Our target is the probable 3-mercaptopyruvate sulfurtransferase (tum1) of Schizosaccharomyces pombe, and our starting design was an 81-residue minibinder modelled with two helices against it.

Here is the target: MFSVGKKISFILPIKGVLQKLKDNAQKTVLLDATWYLPTDTKNGKKEYLESRLPGAQYFDIDEAKDHKNPLPHMLPPADEFASYVGKLGIDRNTNVIIYDRKGFFSSPRVFWTFKVFGHEHVFLFPNAFNAWKTEGLELETGEPRTPKPVVYEGAKLNKDLVASFDDIVKVIESPDAAGVHIVDARAHERFLGNVPESRPGLASGHIPTSINIPFTETTAAGITAPKPEEDLEKVFSSHGLTDKSVPIITSCGSGVTASVLFAALKECGFKDVRVYDESWSGYGKRANEDSSLLATGP

And here is the starting binder: DLTEVYKYIIMAYWLFELAREYLEEGKYDRALQLVNLALKYAHRAHELSKKYGHTDLAEEAKRMIEEIEKLRQEIEDAMQS

The predicted pose of the binder on its target:
Amino acid sequence: MFSVGKKISFILPIKGVLQKLKDNAQKTVLLDATWYLPTDTKNGKKEYLESRLPGAQYFDIDEAKDHKNPLPHMLPPADEFASYVGKLGIDRNTNVIIYDRKGFFSSPRVFWTFKVFGHEHVFLFPNAFNAWKTEGLELETGEPRTPKPVVYEGAKLNKDLVASFDDIVKVIESPDAAGVHIVDARAHERFLGNVPESRPGLASGHIPTSINIPFTETTAAGITAPKPEEDLEKVFSSHGLTDKSVPIITSCGSGVTASVLFAALKECGFKDVRVYDESWSGYGKRANEDSSLLATGP
Amino acid sequence: DLTEVYKYIIMAYWLFELAREYLEEGKYDRALQLVNLALKYAHRAHELSKKYGHTDLAEEAKRMIEEIEKLRQEIEDAMQS
């Protein structure tokens, strides 16, 4: 599509964000996707209601989900996704710029969700609040606006971006024939099986054949921003991920940090990347009931 | 310098449009907050444009100030009704 060596990133610095806000041909919506682990004392929606980037809407990962599935954060049905984002004033042609207060943590999950339903005009803004402050720009406070609802047409789940449990089983049953890398974004000790999972009923360990790249290896200054592309390529190549055409499935605890790896891999030009949406929350229960699904150690 | 001027012009326009949306919703306090911030940024753009000698941008910023002041008056009139 583009000339050799040219690349257009979906990860925007503040100047790129301002350029999108200037675009009169397409509406732009800023999304606050701040989300915290259930054990955290902070609440993303509460923080959004107190302050936000001017005009930002809140995308609630725990509301925009499959409510009929007991697993956390499972993708909603396509029509429910369409209804949810339409209430935020987002239609198919809207530029969506997603940030989270931690920097680069939960916003990639929302980015992936939009990509899954075929929304191509979607971007990430890491380190948003620090960048905003550095540029001398003020936050909006007080009661947020209620956007005028629009109809979102054409939401359809793209199976090329989502892996199912059956997809995982096919890989582990025939690893050489499948030719797929399963990459686990969880902390190393959870991957090894050296610590219990916080949720009851989940096995300790990992998916057989999977490799561990804790998501923080792809971020800078803690989890504030992704590493530069050159450093990301070094991270992935050190784990044997050099062929950009080889299929990759990312996994984690519940699909949030697996999406951080998804974004980092796509930034590096990996062509075929899927997120295993159930992640360990679903797989770990099955592995606890069937030890043939479980590996431990390196 | 020129990047800094454009930053304030972009933000003034963005906030101006948000203020109009709040006005249409009848949320006058929020509309006033945003239109005042838009005006602040438009004035910064005007001042910097003059300082850096960008005559065309200074004229654009001045026109923005006039439009933003008109919207502020509409909001204030609505608050009195």

The binder's first helix laid Ile10, Met11, Trp14, Leu15 and Leu18 across a largely nonpolar patch, including the target's Leu18, Leu21, Pro54, Trp132 and Leu137. Further along, binder Tyr22 and its neighbours met the target loop around Arg145, while the second helix brought Leu37, Lys40 and Tyr41 to target Glu138.

Every structure and binding change here was computed, and none was checked by measurement. Swaps always refer to the binder, and each variant was compared with the best design so far, the baseline.

## Variant 1: positions 6 and 37

We begin with p.Tyr6Glu and p.Leu37Phe, a pair predicted to be probably deleterious. Binder Tyr6 had no stable contact, whereas Leu37 had rested on target Glu138. A rigid ring may have fitted poorly there, but the variant could not be placed reliably.

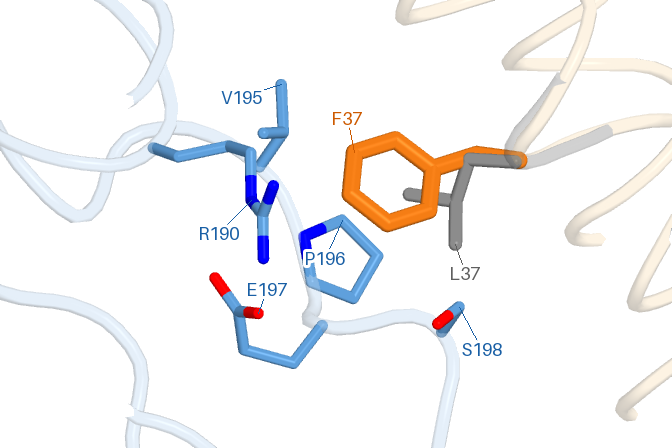
The p.Leu37Phe swap, with the old binder overlaid on the new pose, the old side chain gray, the new orange, and target residues including Arg190, Val195 and Glu197 blue. In every panel, a dashed line is a polar contact in that particular model; the text goes by what most predictions agree on, which may be fewer bonds.

## Variant 2: positions 6 and 11

Pairing p.Tyr6Glu with p.Met11Tyr was expected to help. Binder Tyr11 kept methionine's contacts with target Trp132 and Leu137, exchanged target Leu18 for Pro54, and hydrogen-bonded to the Glu138 backbone. Binder Glu6 found no lasting partner, though that does not exclude a contribution. Both swaps entered the baseline.

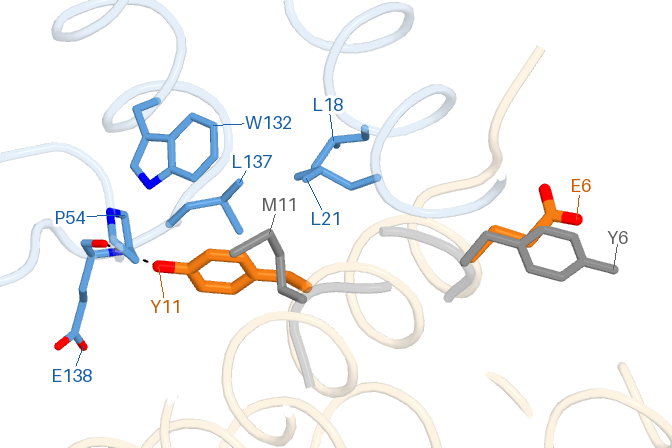
The p.Met11Tyr and p.Tyr6Glu swaps, with target Pro54, Trp132, Leu137 and Glu138.

## Variant 3: positions 6 and 11

Next came p.Glu6Trp with p.Tyr11Met, predicted to be deleterious. Binder Trp6 leaned on target Lys22, and Met11 resumed its original packing, without tyrosine's hydrogen bond. Binder Asp1 also lost a salt bridge to target Lys15. Near these lysines, an acid may suit better than a large ring.

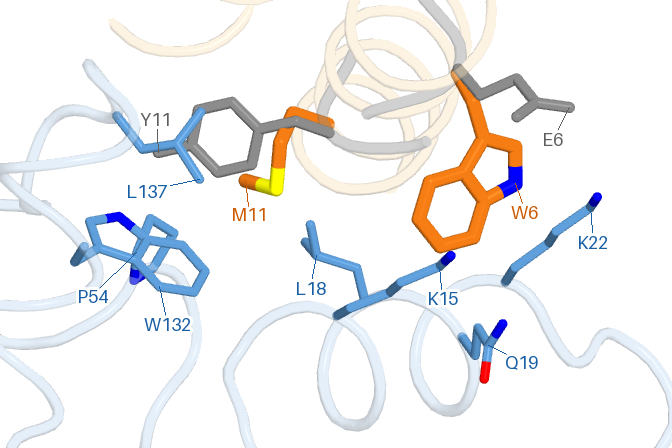
The p.Tyr11Met and p.Glu6Trp swaps, with target Leu18, Lys22, Trp132 and Leu137.

## Variant 4: positions 11 and 18

Combining p.Tyr11Met with p.Leu18Phe was predicted to be beneficial. Binder Met11 returned to its nonpolar partners, while Phe18 kept target Gly55 and traded Pro54 for Arg145. Aromatic rings can lie favorably against arginine, which may have contributed. The baseline now differed from the start by Glu6 and Phe18.

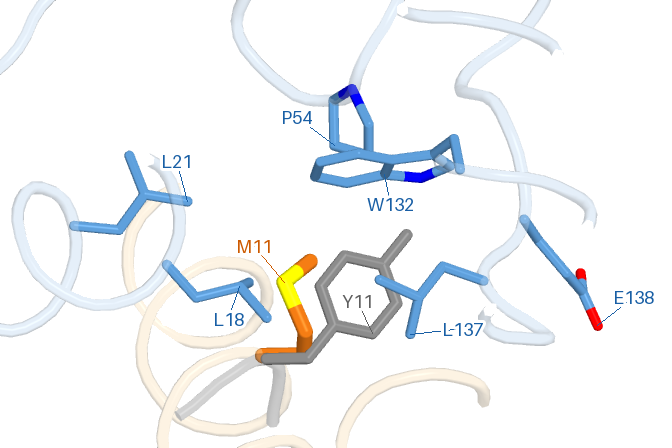
The p.Tyr11Met swap, with target Leu18, Trp132 and Leu137.

## Variant 5: positions 10 and 18

Together, p.Ile10Met and p.Phe18Leu were expected to hurt badly. Binder Ile10 had nestled against target Leu18, Leu21 and Lys22, where a branched side chain may fit better than flexible methionine. With no dependable pose, however, we cannot trace the loss to particular contacts.

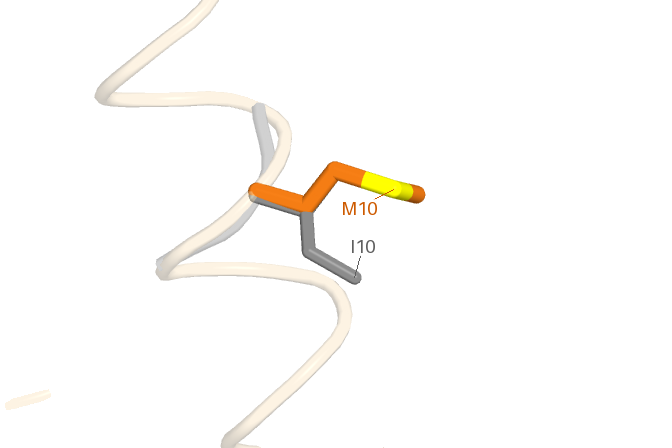
The p.Ile10Met swap, with the old binder overlaid on the new pose and no target residue close enough to draw.

## Variant 6: positions 6 and 30

The swaps p.Glu6Gln and p.Arg30Tyr were predicted to be deleterious. In this baseline, binder Glu6 formed a salt bridge with target Lys22, and binder Arg30 another with target Glu140. Both disappeared, and the tyrosine's contacts with target Gly142 and Glu143 apparently did not compensate.

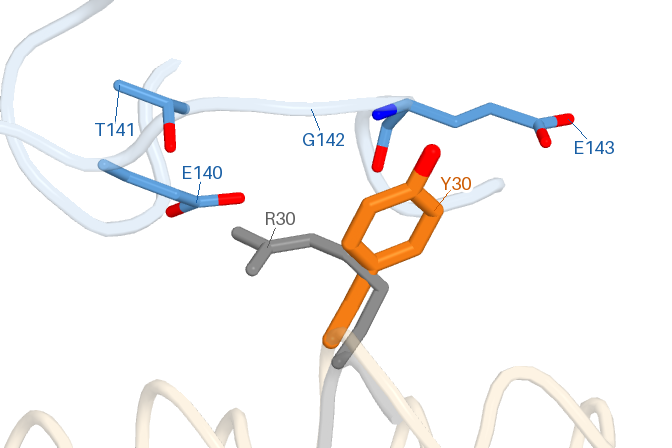
The p.Arg30Tyr swap, with target Glu140 through Glu143.

## Variant 7: positions 15 and 18

Now take p.Leu15Phe with p.Phe18Leu, which was expected to help. Binder Phe15 stayed on target Pro54, and binder Leu18 regained that proline. Several packing contacts vanished elsewhere, so the gain has no clear structural explanation. Both swaps were carried forward.

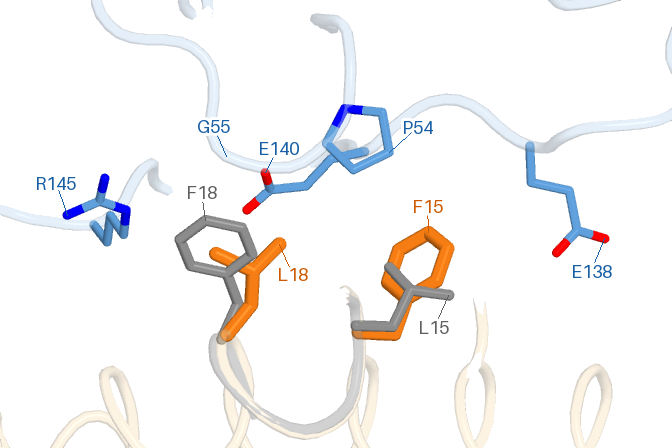
The p.Phe18Leu and p.Leu15Phe swaps, with target Pro54, Gly55 and Arg145.

## Variant 8: positions 15 and 17

For p.Phe15Leu with p.Glu17Gln, the prediction was slightly beneficial. Binder Leu15 still touched target Pro54, and position 17 remained without a partner. Binder Met11 recovered target Leu18, and binder Leu37 recovered target Glu138, perhaps reflecting closer seating. The new baseline was the starting design plus Glu6 and Gln17.

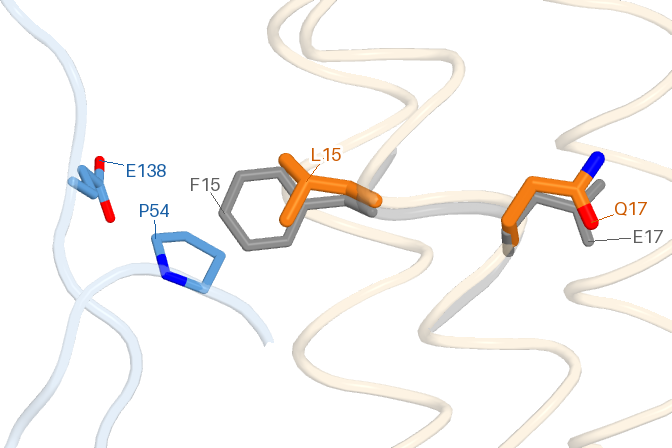
The p.Phe15Leu and p.Glu17Gln swaps, with target Pro54 and Glu138.

## Variant 9: positions 17 and 41

The pair p.Gln17Glu and p.Tyr41Trp was predicted to be strongly deleterious. Binder Tyr41 had lain against target Leu137 and hydrogen-bonded to the Glu138 backbone. Tryptophan is bulkier and lacks the hydroxyl, a plausible problem, although no trustworthy pose emerged to show it.

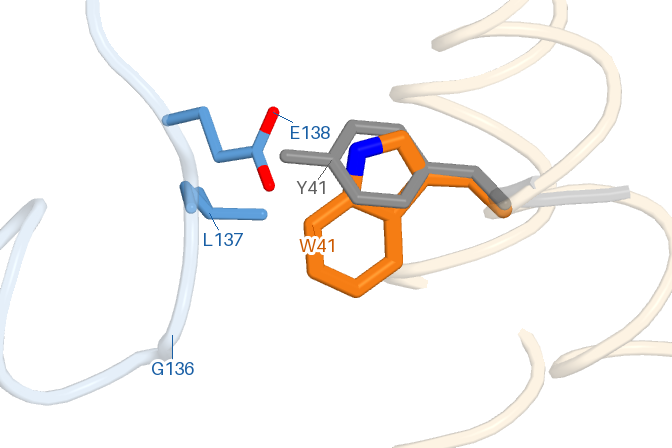
The p.Tyr41Trp swap, with target Gly136, Leu137 and Glu138.

## Variant 10: positions 13 and 17

Introducing p.Tyr13Glu and p.Gln17Glu was expected to hurt, with some doubt. Binder position 13 only grazed target Asn24, before and after, and position 17 stayed free. Binder Tyr22 lost contacts with target Glu140 and Glu143. Two acids one turn apart might have unsettled the helix.

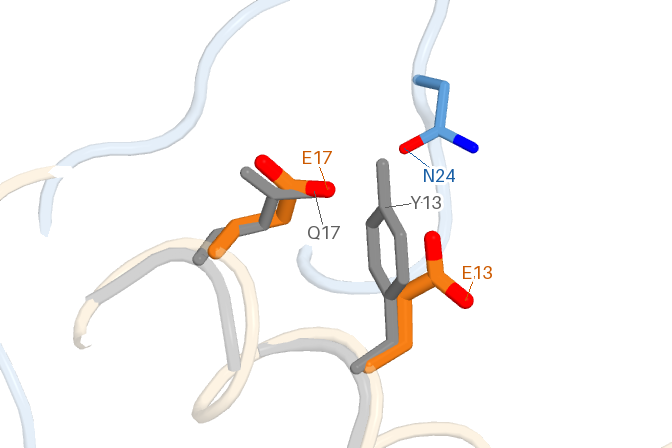
The p.Tyr13Glu and p.Gln17Glu swaps, with target Asn24.

## Variant 11: positions 11 and 17

With p.Met11Leu and p.Gln17Glu, the prediction was strongly deleterious, and the binder's placement became uncertain. Its Met11 had reached among target Leu18, Trp132 and Leu137. Leucine is also nonpolar, but shorter and branched, so reach and shape may matter here.

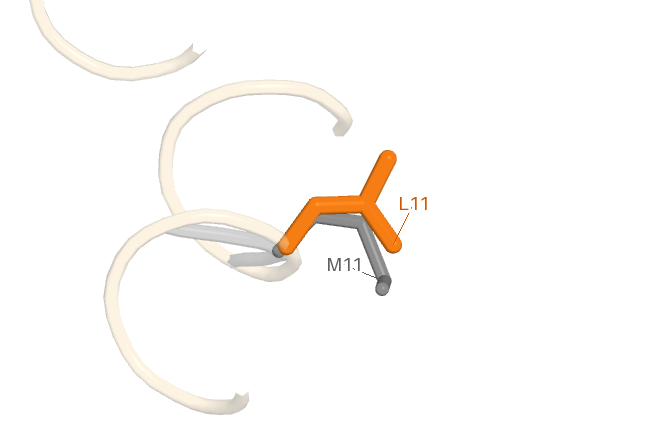
The p.Met11Leu swap, with the old binder overlaid on the new pose and no target residue within drawing range.

## Variant 12: positions 25 and 41

A variant carrying p.Glu25Leu and p.Tyr41Arg was expected to hurt greatly. Binder Leu25 lost glutamate's hydrogen bond to the target's Thr146 backbone. Binder Arg41 gained a salt bridge with target Glu138 but surrendered the backbone bond there and the packing against Leu137. Charge pairing seemingly could not replace those contacts.

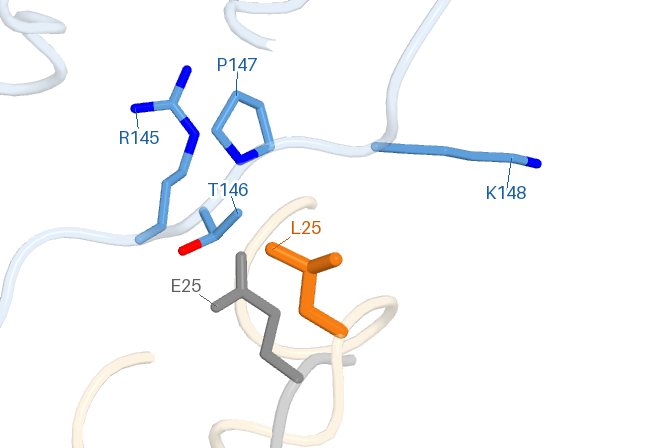
The p.Glu25Leu swap, with target Arg145 through Lys148.

## Variant 13: position 17

On its own, p.Gln17Asp was predicted to be deleterious. Neither side chain held onto the target, yet binder Ile10, Leu18 and Tyr22 all lost some packing. Aspartate is a poor helix former, so the effect may have travelled through the helix carrying them.

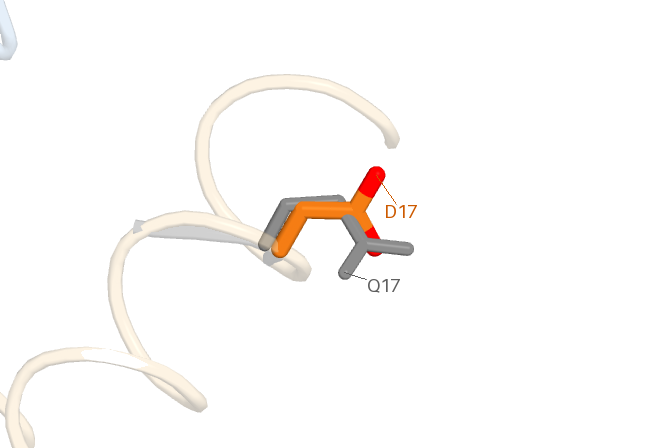
The p.Gln17Asp swap, with no target residue near enough to show.

## Variant 14: positions 13 and 17

Then came p.Tyr13Leu with p.Gln17Glu, predicted to be beneficial. Binder Leu13 merely brushed target Asn24, as tyrosine had, and the unchanged contacts offer no explanation. Leucine's preference for helices is one possibility. The baseline now carried Glu6 and Leu13, with the original Glu17 restored.

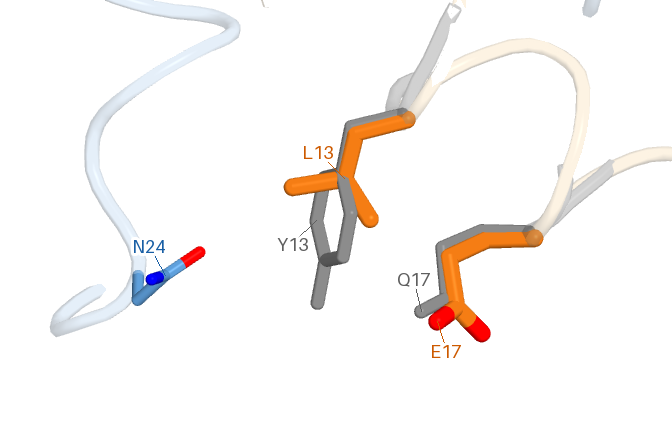
The p.Tyr13Leu and p.Gln17Glu swaps, with target Asn24.

## Variant 15: positions 13 and 15

Making p.Leu13Tyr alongside p.Leu15Met was expected to hurt. Binder Tyr13 hydrogen-bonded to target Asn24 and binder Met15 kept target Pro54, but binder Leu18 lost target Arg145. Notice that an added hydrogen bond need not pay, perhaps because water serves exposed groups equally well.

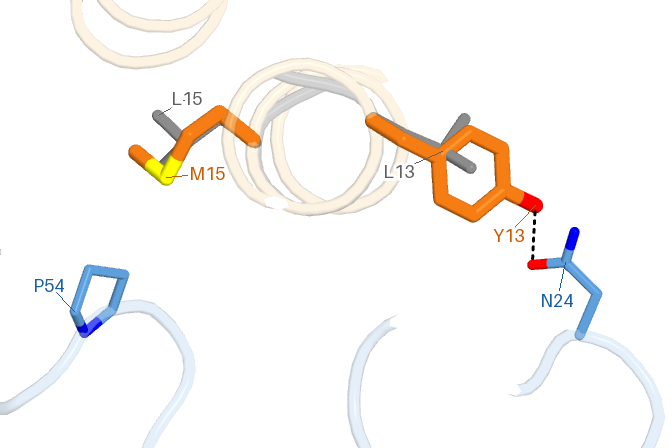
The p.Leu13Tyr and p.Leu15Met swaps, with target Asn24 and Pro54.

## Variant 16: positions 3, 4 and 13

The combination of p.Thr3Met, p.Glu4Arg and p.Leu13Tyr was predicted to be slightly deleterious. Binder Met3 reached target Lys15, and the swap at position 4 removed an acid near target Glu135. However, binder Lys7 lost its packing against target Leu18 and Leu137, possibly outweighing those changes.

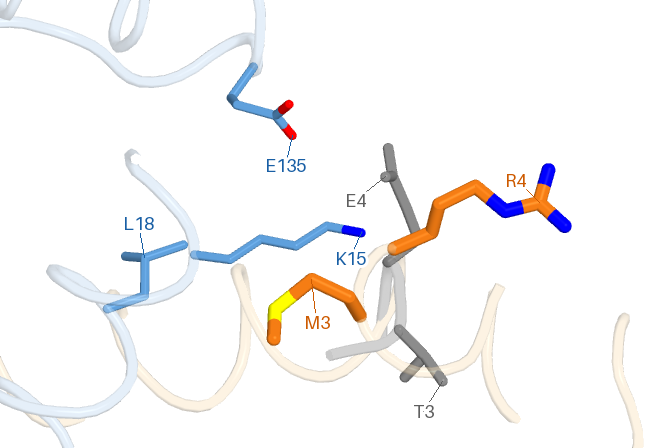
The p.Thr3Met and p.Glu4Arg swaps, with target Lys15, Leu18 and Glu135.

## Variant 17: positions 17 and 34

Together, p.Glu17Tyr and p.Leu34Met were predicted to be neutral. Binder Tyr17 met target Gln26, and binder Met34 settled against target Glu140. Meanwhile binder Lys7, Ile10 and Trp14 each lost a packing partner, suggesting that gains and losses cancelled. The baseline stood.

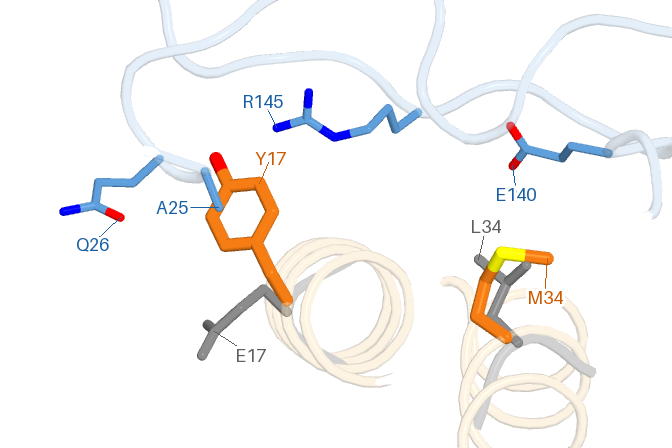
The p.Glu17Tyr and p.Leu34Met swaps, with target Gln26 and Glu140.

## Variant 18: positions 13 and 17

The pairing of p.Leu13Tyr and p.Glu17Leu was expected to make little difference. Neither position engaged the target appreciably. Elsewhere, contacts gained with target Thr141 and Glu143 may have balanced packing lost at Arg145. Neither swap was kept.

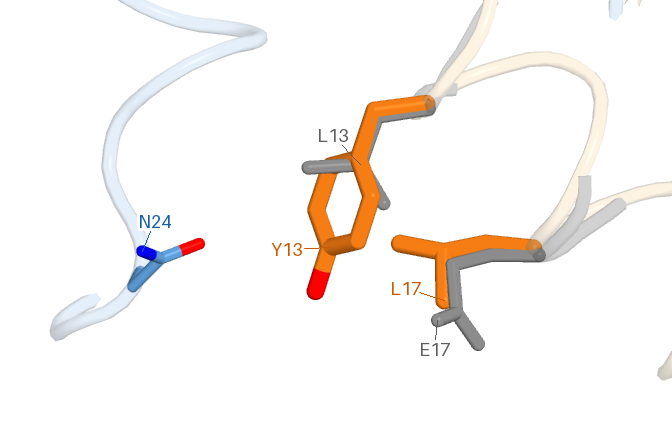
The p.Leu13Tyr and p.Glu17Leu swaps, with target Asn24.

## Variant 19: position 34

By itself, p.Leu34Met was predicted to be beneficial, and it joined the baseline. Leucine had scarcely reached target Glu140, whereas the longer methionine lay against it, plausibly covering the nonpolar stem of that glutamate. This suggests that binder Tyr17 had masked the benefit in variant 17.

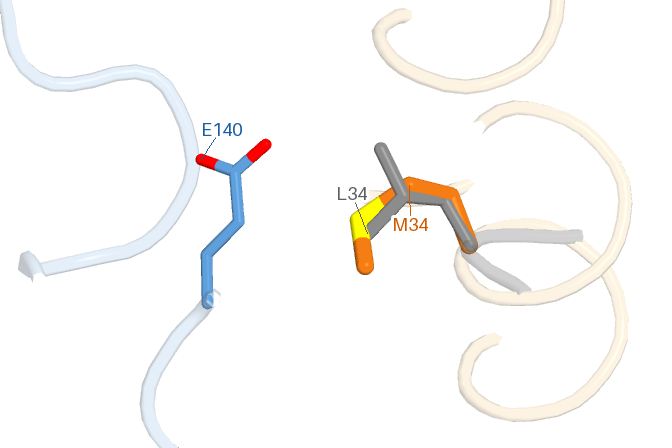
The p.Leu34Met swap, with target Glu140.

## What the predictions favor

The best design carried p.Tyr6Glu, p.Tyr13Leu and p.Leu34Met, and was predicted to be far better than the start, with a confidently modelled interface.

Here is its sequence: DLTEVEKYIIMALWLFELAREYLEEGKYDRALQMVNLALKYAHRAHELSKKYGHTDLAEEAKRMIEEIEKLRQEIEDAMQS

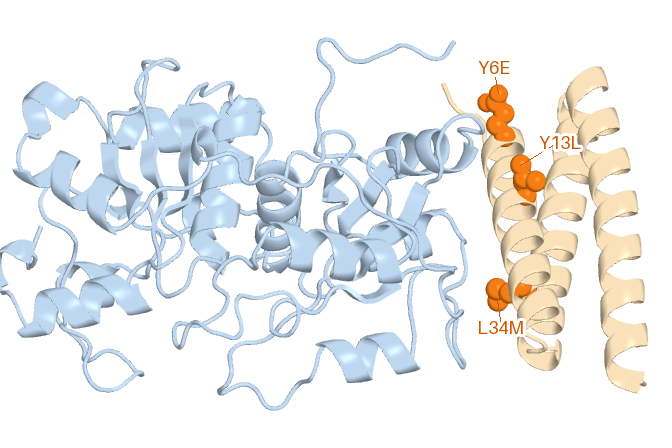
The final complex, with the target pale blue, the binder pale orange, and side chains differing from the start as orange spheres.

So what does this target want? The predictions favor a nonpolar face on the binder's first helix: Ile10 and Met11 against the patch around target Leu18, and leucines at 15 and 18 over target Pro54. Aromatic rings at binder positions 11, 15 and 18 were accommodated but later superseded. Binder Lys7, Trp14 and Tyr22 combined packing with backbone hydrogen bonds, though they were never swapped.

Along the target loop from Leu137 to Thr146, the models favor binder Glu25, Arg30 and Tyr41 for bonding to the backbone, and a long, flexible Met34, the only beneficial swap tested alone. At the binder's margins, they lean toward an acid at 6 and helix-friendly residues at 13 and 17.

They argue against aspartate at binder position 17. On the less direct evidence of paired swaps, they also discourage methionine at 10, leucine at 11, tryptophan or arginine at 41, probably phenylalanine at 37, and removing the charged side chains at 6, 25 and 30.